Engineer: The target is the HTH-type transcriptional regulator MalT from Micromonospora.

Target sequence: MSDLVRGADERRADEPPKRPAGPERTLDEPLTERELTILRYLQSILSNVEIASELSLSVNTVKTHVRNIYRKLDATRRREAVRRARELRLI

Starting nanobody binder, numbered sequentially along the chain: EVQLVESGGGQVETGGSLRLSCQASGSTSSILDVAWFRQRPGKEREFVATIASKSGRITYGSSVKGRFTISRDNAKSTVYLQMNSLKPEDTAVYYCYAGSIYGPSWGQGTQVTVSS

Computed backbone of the complex, before any changes:
Amino acid sequence: MSDLVRGADERRADEPPKRPAGPERTLDEPLTERELTILRYLQSILSNVEIASELSLSVNTVKTHVRNIYRKLDATRRREAVRRARELRLI
Amino acid sequence: EVQLVESGGGQVETGGSLRLSCQASGSTSSILDVAWFRQRPGKEREFVATIASKSGRITYGSSVKGRFTISRDNAKSTVYLQMNSLKPEDTAVYYCYAGSIYGPSWGQGTQVTVSS
């Protein structure tokens, strides 16, 4: 069974849902609001160019934020950054 | 959070056309992009087209560029894939995908069969 089996293992939540813009509780250097916004987009299939269009930023600005996100999350790849962010409950 | 339902699949002859629909429901304001993927017999699922939620920017896979058109109707929370000049190689299950702030969602898929 695929991911549906894991979804069928319903979990009860004892605390409220994670806030999209909440501060990072386990990072030495917290993500900024802009970095958190871009991090949410890193969960999509959109390229950095497409993310730049979504946020009305230059591609270079998005690349700089992505680089900072990777550094703060100790990640070298997009998939790893998203995985780390989910483990830390930032997303 | 986001549910996706595809429709419009079927059988068509080479050179024909079909339009697929993907209707989104649930937490649709959380959607970052909507895409079409397809899985041809014996192959891995592959990217077909995407439309970004805010900007409306569109990107196509190279095998369908010029033949397929992705579009949307925000009032109906629906994304379309117009498929023209169909070839037998386009035979596949077509899946709607949505990226969201809560993670990805997939539809159940709709079969497209292009006969010689």

Analyst: All structures and binding changes here are computed predictions, not measurements.

Engineer: True or false: the binder mutant with L32I, T50F and I101T would outperform the starting design.

Analyst: False, it is predicted to underperform. Originally, binder L32 rests against target Y41 and S44, I101 makes a backbone hydrogen bond to target Q43, and T50 only grazes the surface. The mutant has no reliable pose, so the cause is unclear.

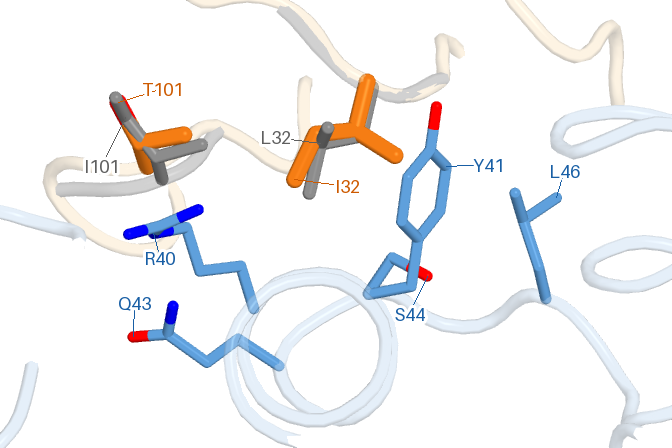
L32I and I101T overlaid on the earlier pose near target Y41, Q43 and S44, with old side chains gray, new ones orange and target residues blue. Throughout, dashed lines are the polar contacts of just the one model drawn; the discussion ignores those that don't recur across predictions.

Engineer: What do R57G and Y97D do to the strength of the complex?

Analyst: They weaken it greatly in the prediction. Binder R57 lies against target E50 and hydrogen-bonds to target S53, while binder Y97 covers target I45. No dependable pose emerges, but glycine removes a side chain, and aspartate probably suits a hydrophobic neighbor poorly.

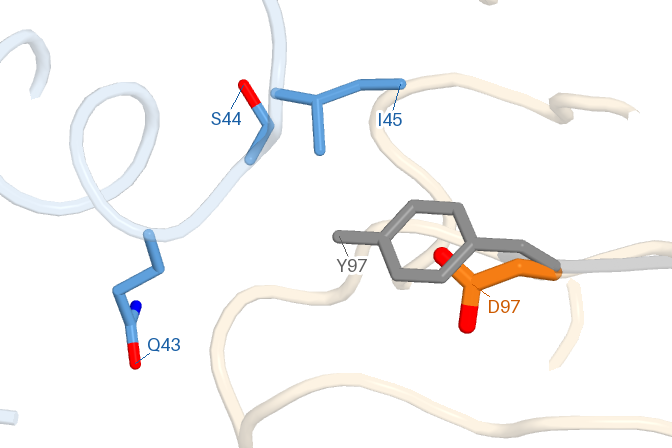
Y97D overlaid on the earlier pose beside target Q43, S44 and I45.

Engineer: In the model, do S53R, S55D and S100G tighten or loosen the complex?

Analyst: They loosen the modelled complex sharply, leaving its arrangement uncertain. Binder S53 and S100 are peripheral, but S55 hydrogen-bonds to target E54. Aspartate there could repel that glutamate.

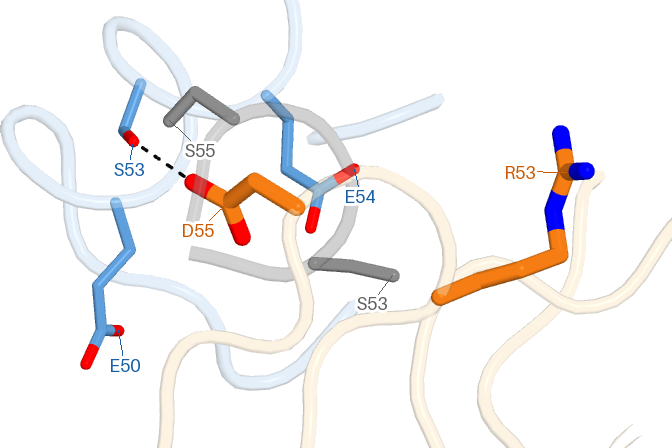
Binder mutations S55D and S53R with target E50, S53 and E54.

Engineer: What's the binding outcome of T59H, S100Q and I101N?

Analyst: A large predicted reduction, with no trustworthy placement. Binder T59 hydrogen-bonds to target E50, and the bulkier histidine may not reproduce that geometry. The mutations near target Q43 could also contribute.

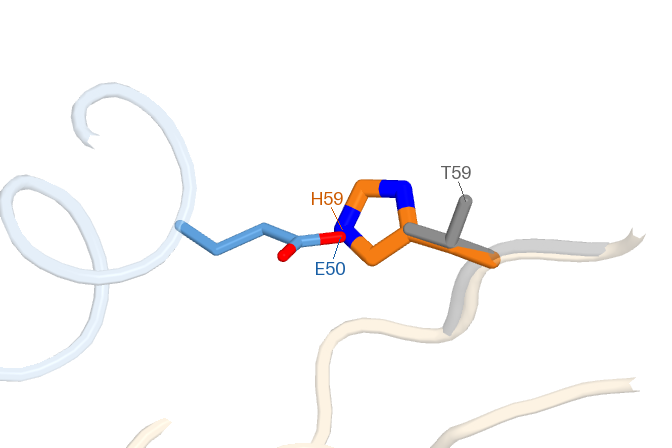
T59H overlaid on the earlier pose next to target E50.

Engineer: Would the mutant with A52L, K54S and R57Q outperform the starting design?

Analyst: No, it is expected to fall far behind. Binder A52 sits against target L46 and E54, K54 contacts that same glutamate, and R57 reaches target E50 and S53. The new contacts are unresolved, but leucine may crowd the site, and losing positive charge beside glutamates may hurt.

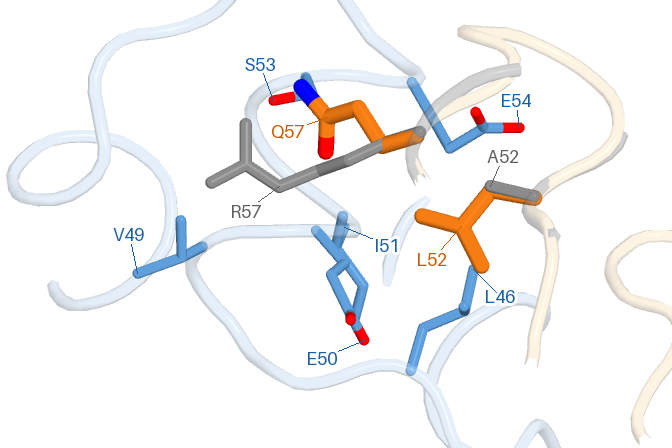
A52L and R57Q overlaid on the earlier pose near target L46, E50, S53 and E54.

Engineer: How do S53L, R57V and S100Y affect the strength of the complex?

Analyst: They weaken it in the model, which cannot settle on a pose. Bulky groups replace marginal serines, and valine cannot keep binder R57's side-chain hydrogen bond to target S53. Either might matter.

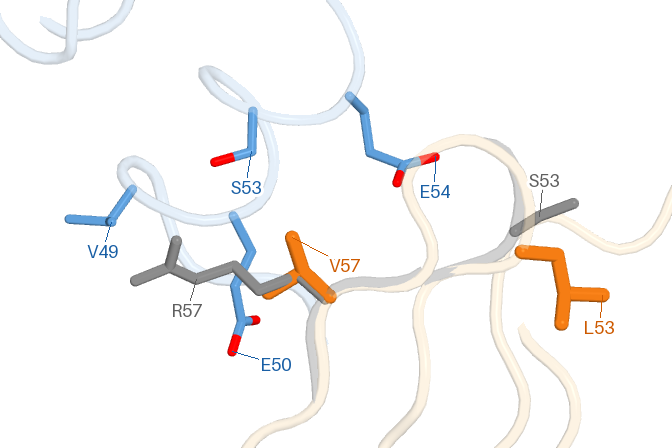
Binder mutations R57V and S53L with target V49, E50, S53 and E54.

Engineer: Do L32V and I101V tighten or loosen the complex?

Analyst: Neither; predicted binding is about the same, so the starting design stays. Binder V32 keeps target Y41 but loses S44. Binder V101 retains the backbone bond to target Q43 and adds contact with target R40. The loss and gain may cancel.

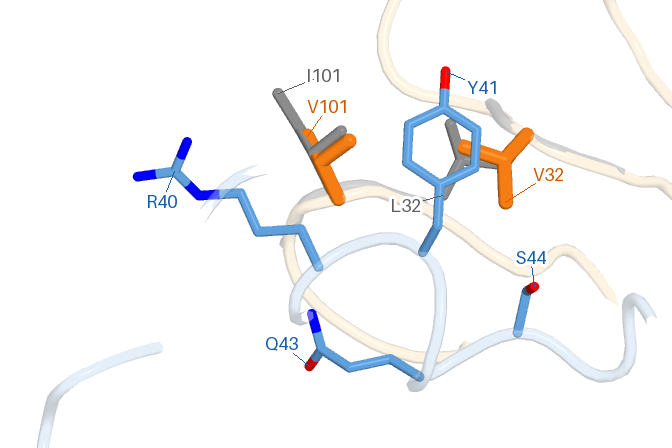
L32V and I101V near target R40, Y41, Q43 and S44, with the old binder overlaid on the new pose.

Engineer: What happens to binding with D33N and S55T?

Analyst: A predicted improvement, making this the best design so far. In binder CDR1, N33 touches target L46 as aspartate did, without placing a charge against leucine. In CDR2, T55 preserves serine's hydrogen bonds to target E54 and now also packs against it, plausibly through the added methyl group. Either mutation could be responsible, and both carry forward.

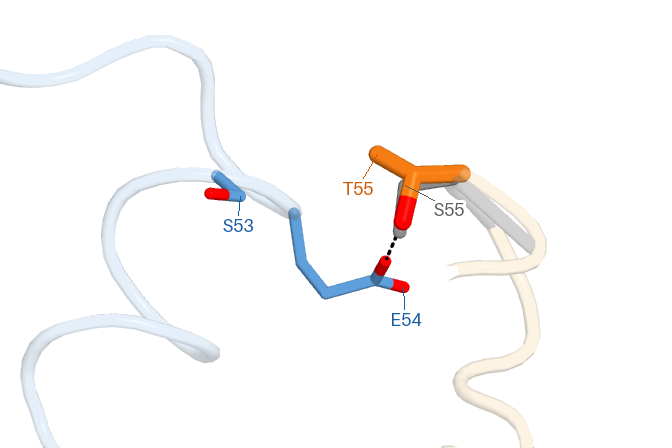
S55T beside target S53 and E54, with the old binder overlaid on the new pose.

Engineer: True or false: adding G56W, G99A and S100N would beat that design.

Analyst: False, predicted binding is far worse, with no clear pose. Binder G56 skims target E54, G99 skims target S44, and S100 is similarly marginal. The glycines may permit loop shapes or close approaches that these replacements obstruct.

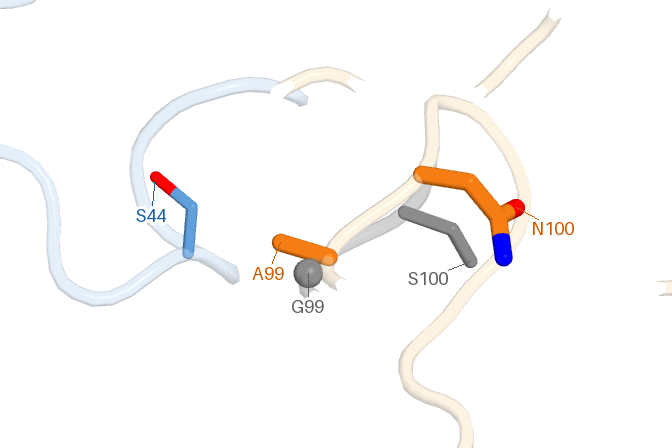
S100N and G99A with target S44.

Engineer: What do A52I, T59V and Y97W do to binding strength?

Analyst: They weaken it severely in the model, and the placement becomes unreliable. Valine resembles binder T59 in shape but lacks the hydroxyl for bonding to target E50. The other replacements add bulk near target E54 and I45, so crowding is also possible.

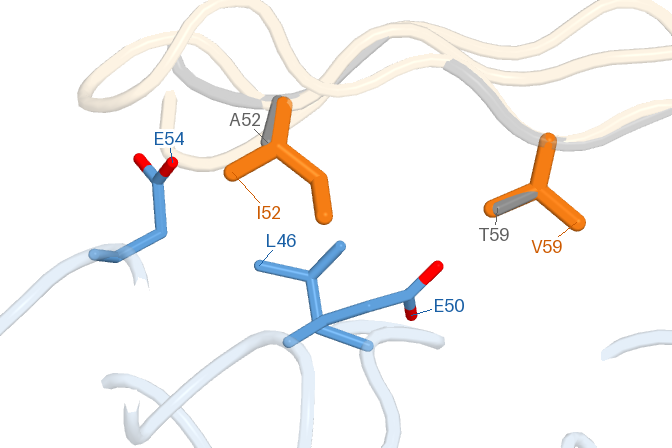
A52I and T59V overlaid on the earlier pose near target L46, E50 and E54.

Engineer: Is the modelled complex tighter or looser with L32W and T59N?

Analyst: Much looser, without a convincing predicted structure. Tryptophan may be too large for binder L32's place against target Y41, and asparagine, although polar, may miss T59's hydrogen bond to target E50.

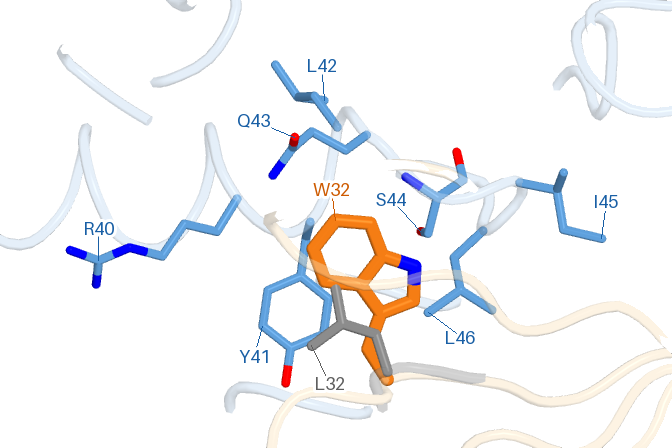
L32W overlaid on the earlier pose near target Y41, S44 and L46.

Engineer: What's the outcome of S53T, T59A and I101V?

Analyst: A large reduction in predicted binding, with the new contacts undetermined. In the best design so far, binder S53 has a backbone bond to target E54, and I101 meets target R40 and Q43. I101V was tolerated alongside L32V, so suspicion falls more on S53T or on losing T59's bond to target E50.

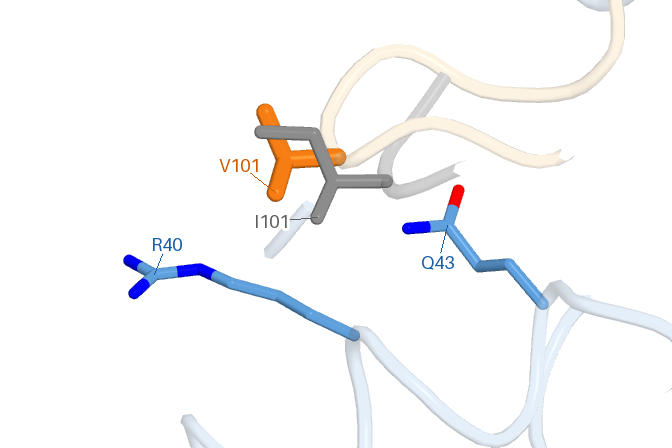
I101V with target R40 and Q43.

Engineer: Would L32I, N33V and G99D outperform the best design so far?

Analyst: Yes, they are predicted to, and all carry forward. Binder I32 extends from target Y41 to S44 and L46. Binder V33 adds target I45 to L46, a sensible hydrophobic match. Where glycine hardly made contact, D99 presses on target S44 and hydrogen-bonds to the target I45 backbone. The pose shifts, taking binder framework residues F37 and F47 off that isoleucine. No single mutation can take the credit.

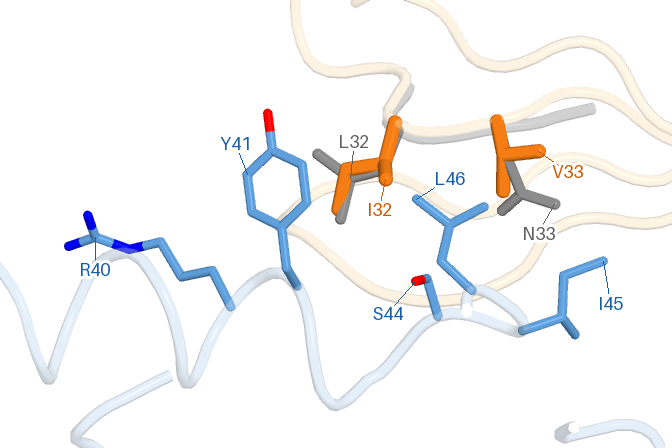
L32I and N33V with target Y41, S44, I45 and L46.

Engineer: How do R57Y and G103A change the strength of the complex?

Analyst: They weaken it in the prediction. Binder Y57 leans on target E50 but lacks arginine's hydrogen bond to target S53, and A103 loses glycine's faint contact with target Q43 and R86. The packing may not compensate for the lost bond and charge.

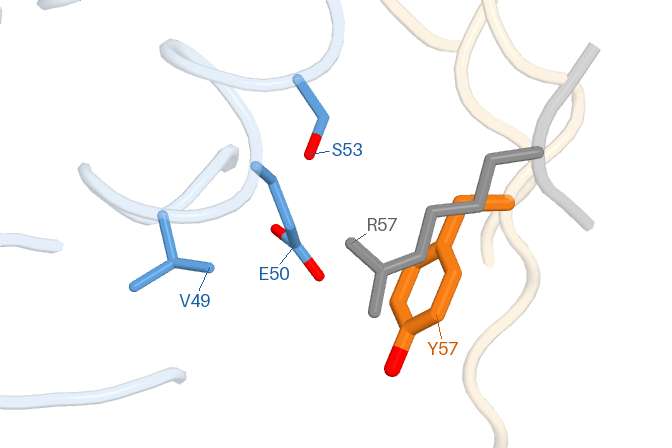
R57Y with target V49, E50 and S53.

Engineer: Do I32M, D99E and G103F tighten or loosen it?

Analyst: They loosen the modelled complex greatly, and no pose is dependable. Glutamate keeps binder D99's charge but may be too long for its bond to the target I45 backbone. Methionine near target Y41, or phenylalanine replacing glycine, could also disturb the fit.

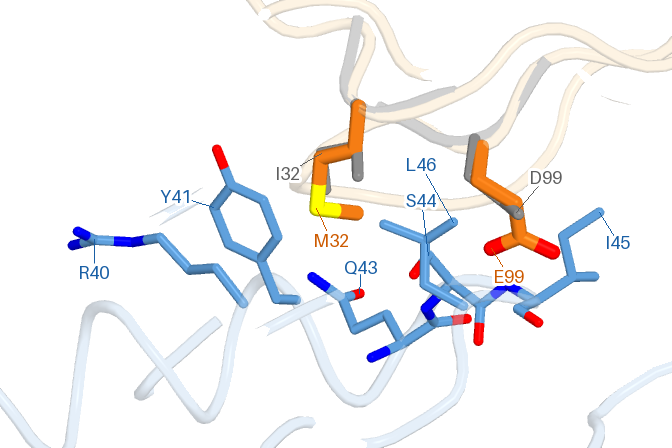
I32M and D99E overlaid on the earlier pose near target Y41, S44, I45 and L46.

Engineer: How does binding fare with I32V, G56P and D99I?

Analyst: It is predicted to drop steeply, leaving the geometry uncertain. Isoleucine cannot make binder D99's side-chain bond to target I45, valine offers less reach toward target Y41, S44 and L46, and proline may distort binder CDR2.

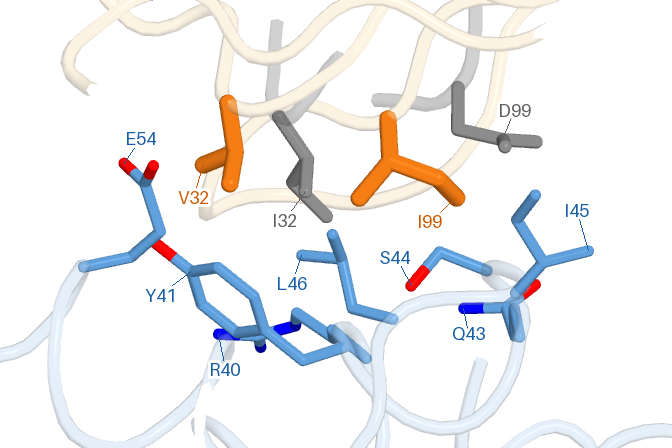
I32V and D99I with target Y41, S44, I45 and L46.

Engineer: True or false: T55S, D99G and G103S would improve on the best design so far.

Analyst: False, the mutant is expected to underperform. Binder S55 keeps the hydrogen bonds to target E54 but loses the packing there, G99 gives up the bond to target I45, and S103 merely brushes target P16. As the pose shifts, binder I32 leaves target L46, while binder F37 and T50 gain target I45, apparently without making up the difference.

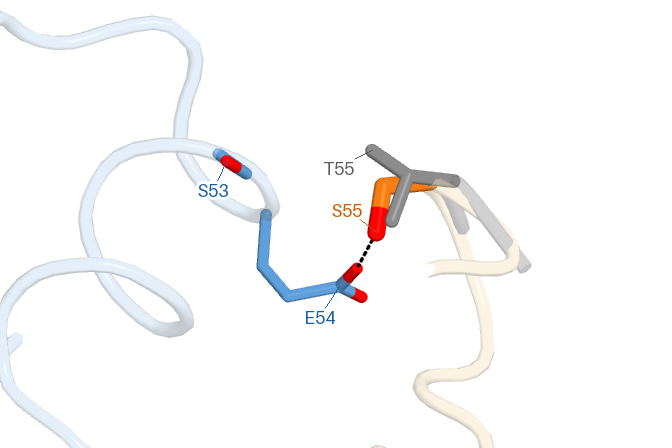
T55S beside target S53 and E54, with the old binder overlaid on the new pose.

Engineer: What do T50S and T55N do to the complex?

Analyst: They weaken predicted binding. Binder position 50 remains marginal. N55 makes backbone hydrogen bonds with target S53 and E54 but loses threonine's packing and its side-chain bond to the glutamate, a plausible cost. The binder also moves, bringing F37 and F47 onto target I45 while I32 leaves target S44 and I101 leaves target R40.

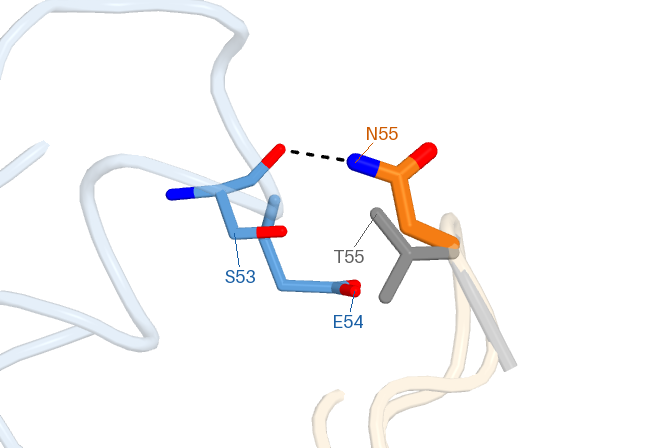
T55N with target S53 and E54.

Engineer: In the model, do I32L, D99G and S100T tighten or loosen the complex?

Analyst: They tighten the modelled complex and are kept. Local contacts don't explain it: binder L32 retains only target Y41, G99 loses the bond to target I45, and T100 just grazes target R40 and Q43. The shifted pose may be what helps. Although binder T55 slips off target S53, binder F37 and T50 now pack against target I45, and binder Y97 hydrogen-bonds to its backbone. D99G also appeared in a losing mutant, so the accompanying mutations seem to matter.

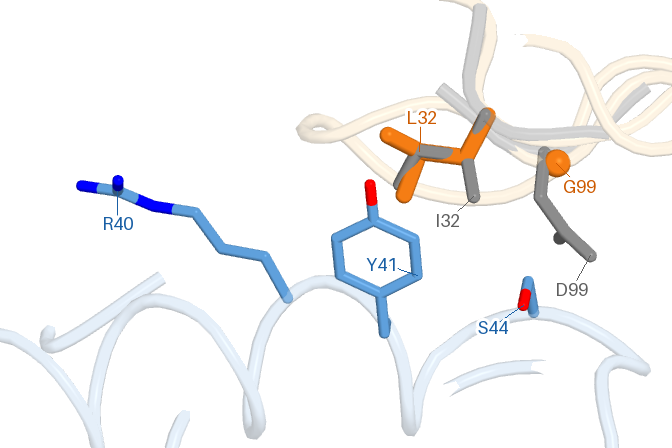
I32L and D99G near target R40, Y41 and S44, with the old binder overlaid on the new pose.

Engineer: Which design is best overall?

Analyst: That mutant, which differs from the start by D33V, S55T and S100T. It is predicted to bind far better than the starting design, with a confidently modelled interface.

Its sequence is: EVQLVESGGGQVETGGSLRLSCQASGSTSSILVVAWFRQRPGKEREFVATIASKTGRITYGSSVKGRFTISRDNAKSTVYLQMNSLKPEDTAVYYCYAGTIYGPSWGQGTQVTVSS

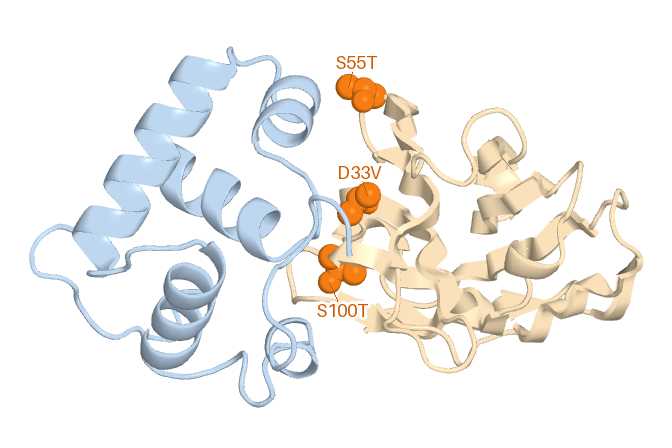
The whole final complex, with the target pale blue, the binder pale orange and side chains that differ from the start as orange spheres.

Engineer: What does this target want from a binder?

Analyst: The predictions favor hydrophobic cover for target Y41, I45 and L46. Binder L32 meets the tyrosine, the small, uncharged V33 meets the leucine, and F37, T50 and Y97 surround the isoleucine, with Y97 also bonding to its backbone. Binder I101 adds a backbone bond to target Q43, and P104 rests on target E15 and P16.

At the target's acidic helix, they favor compact hydroxyl side chains: binder T55 for target E54 and binder T59 for target E50. Binder A52 and K54 also hold target E54.

They disfavor replacing binder T59 or R57, adding bulk at binder 52 or 56, putting tryptophan or methionine at binder 32, and placing aspartate at binder 55 or 97. Each of those mutations came with others, so these cautions remain inferences.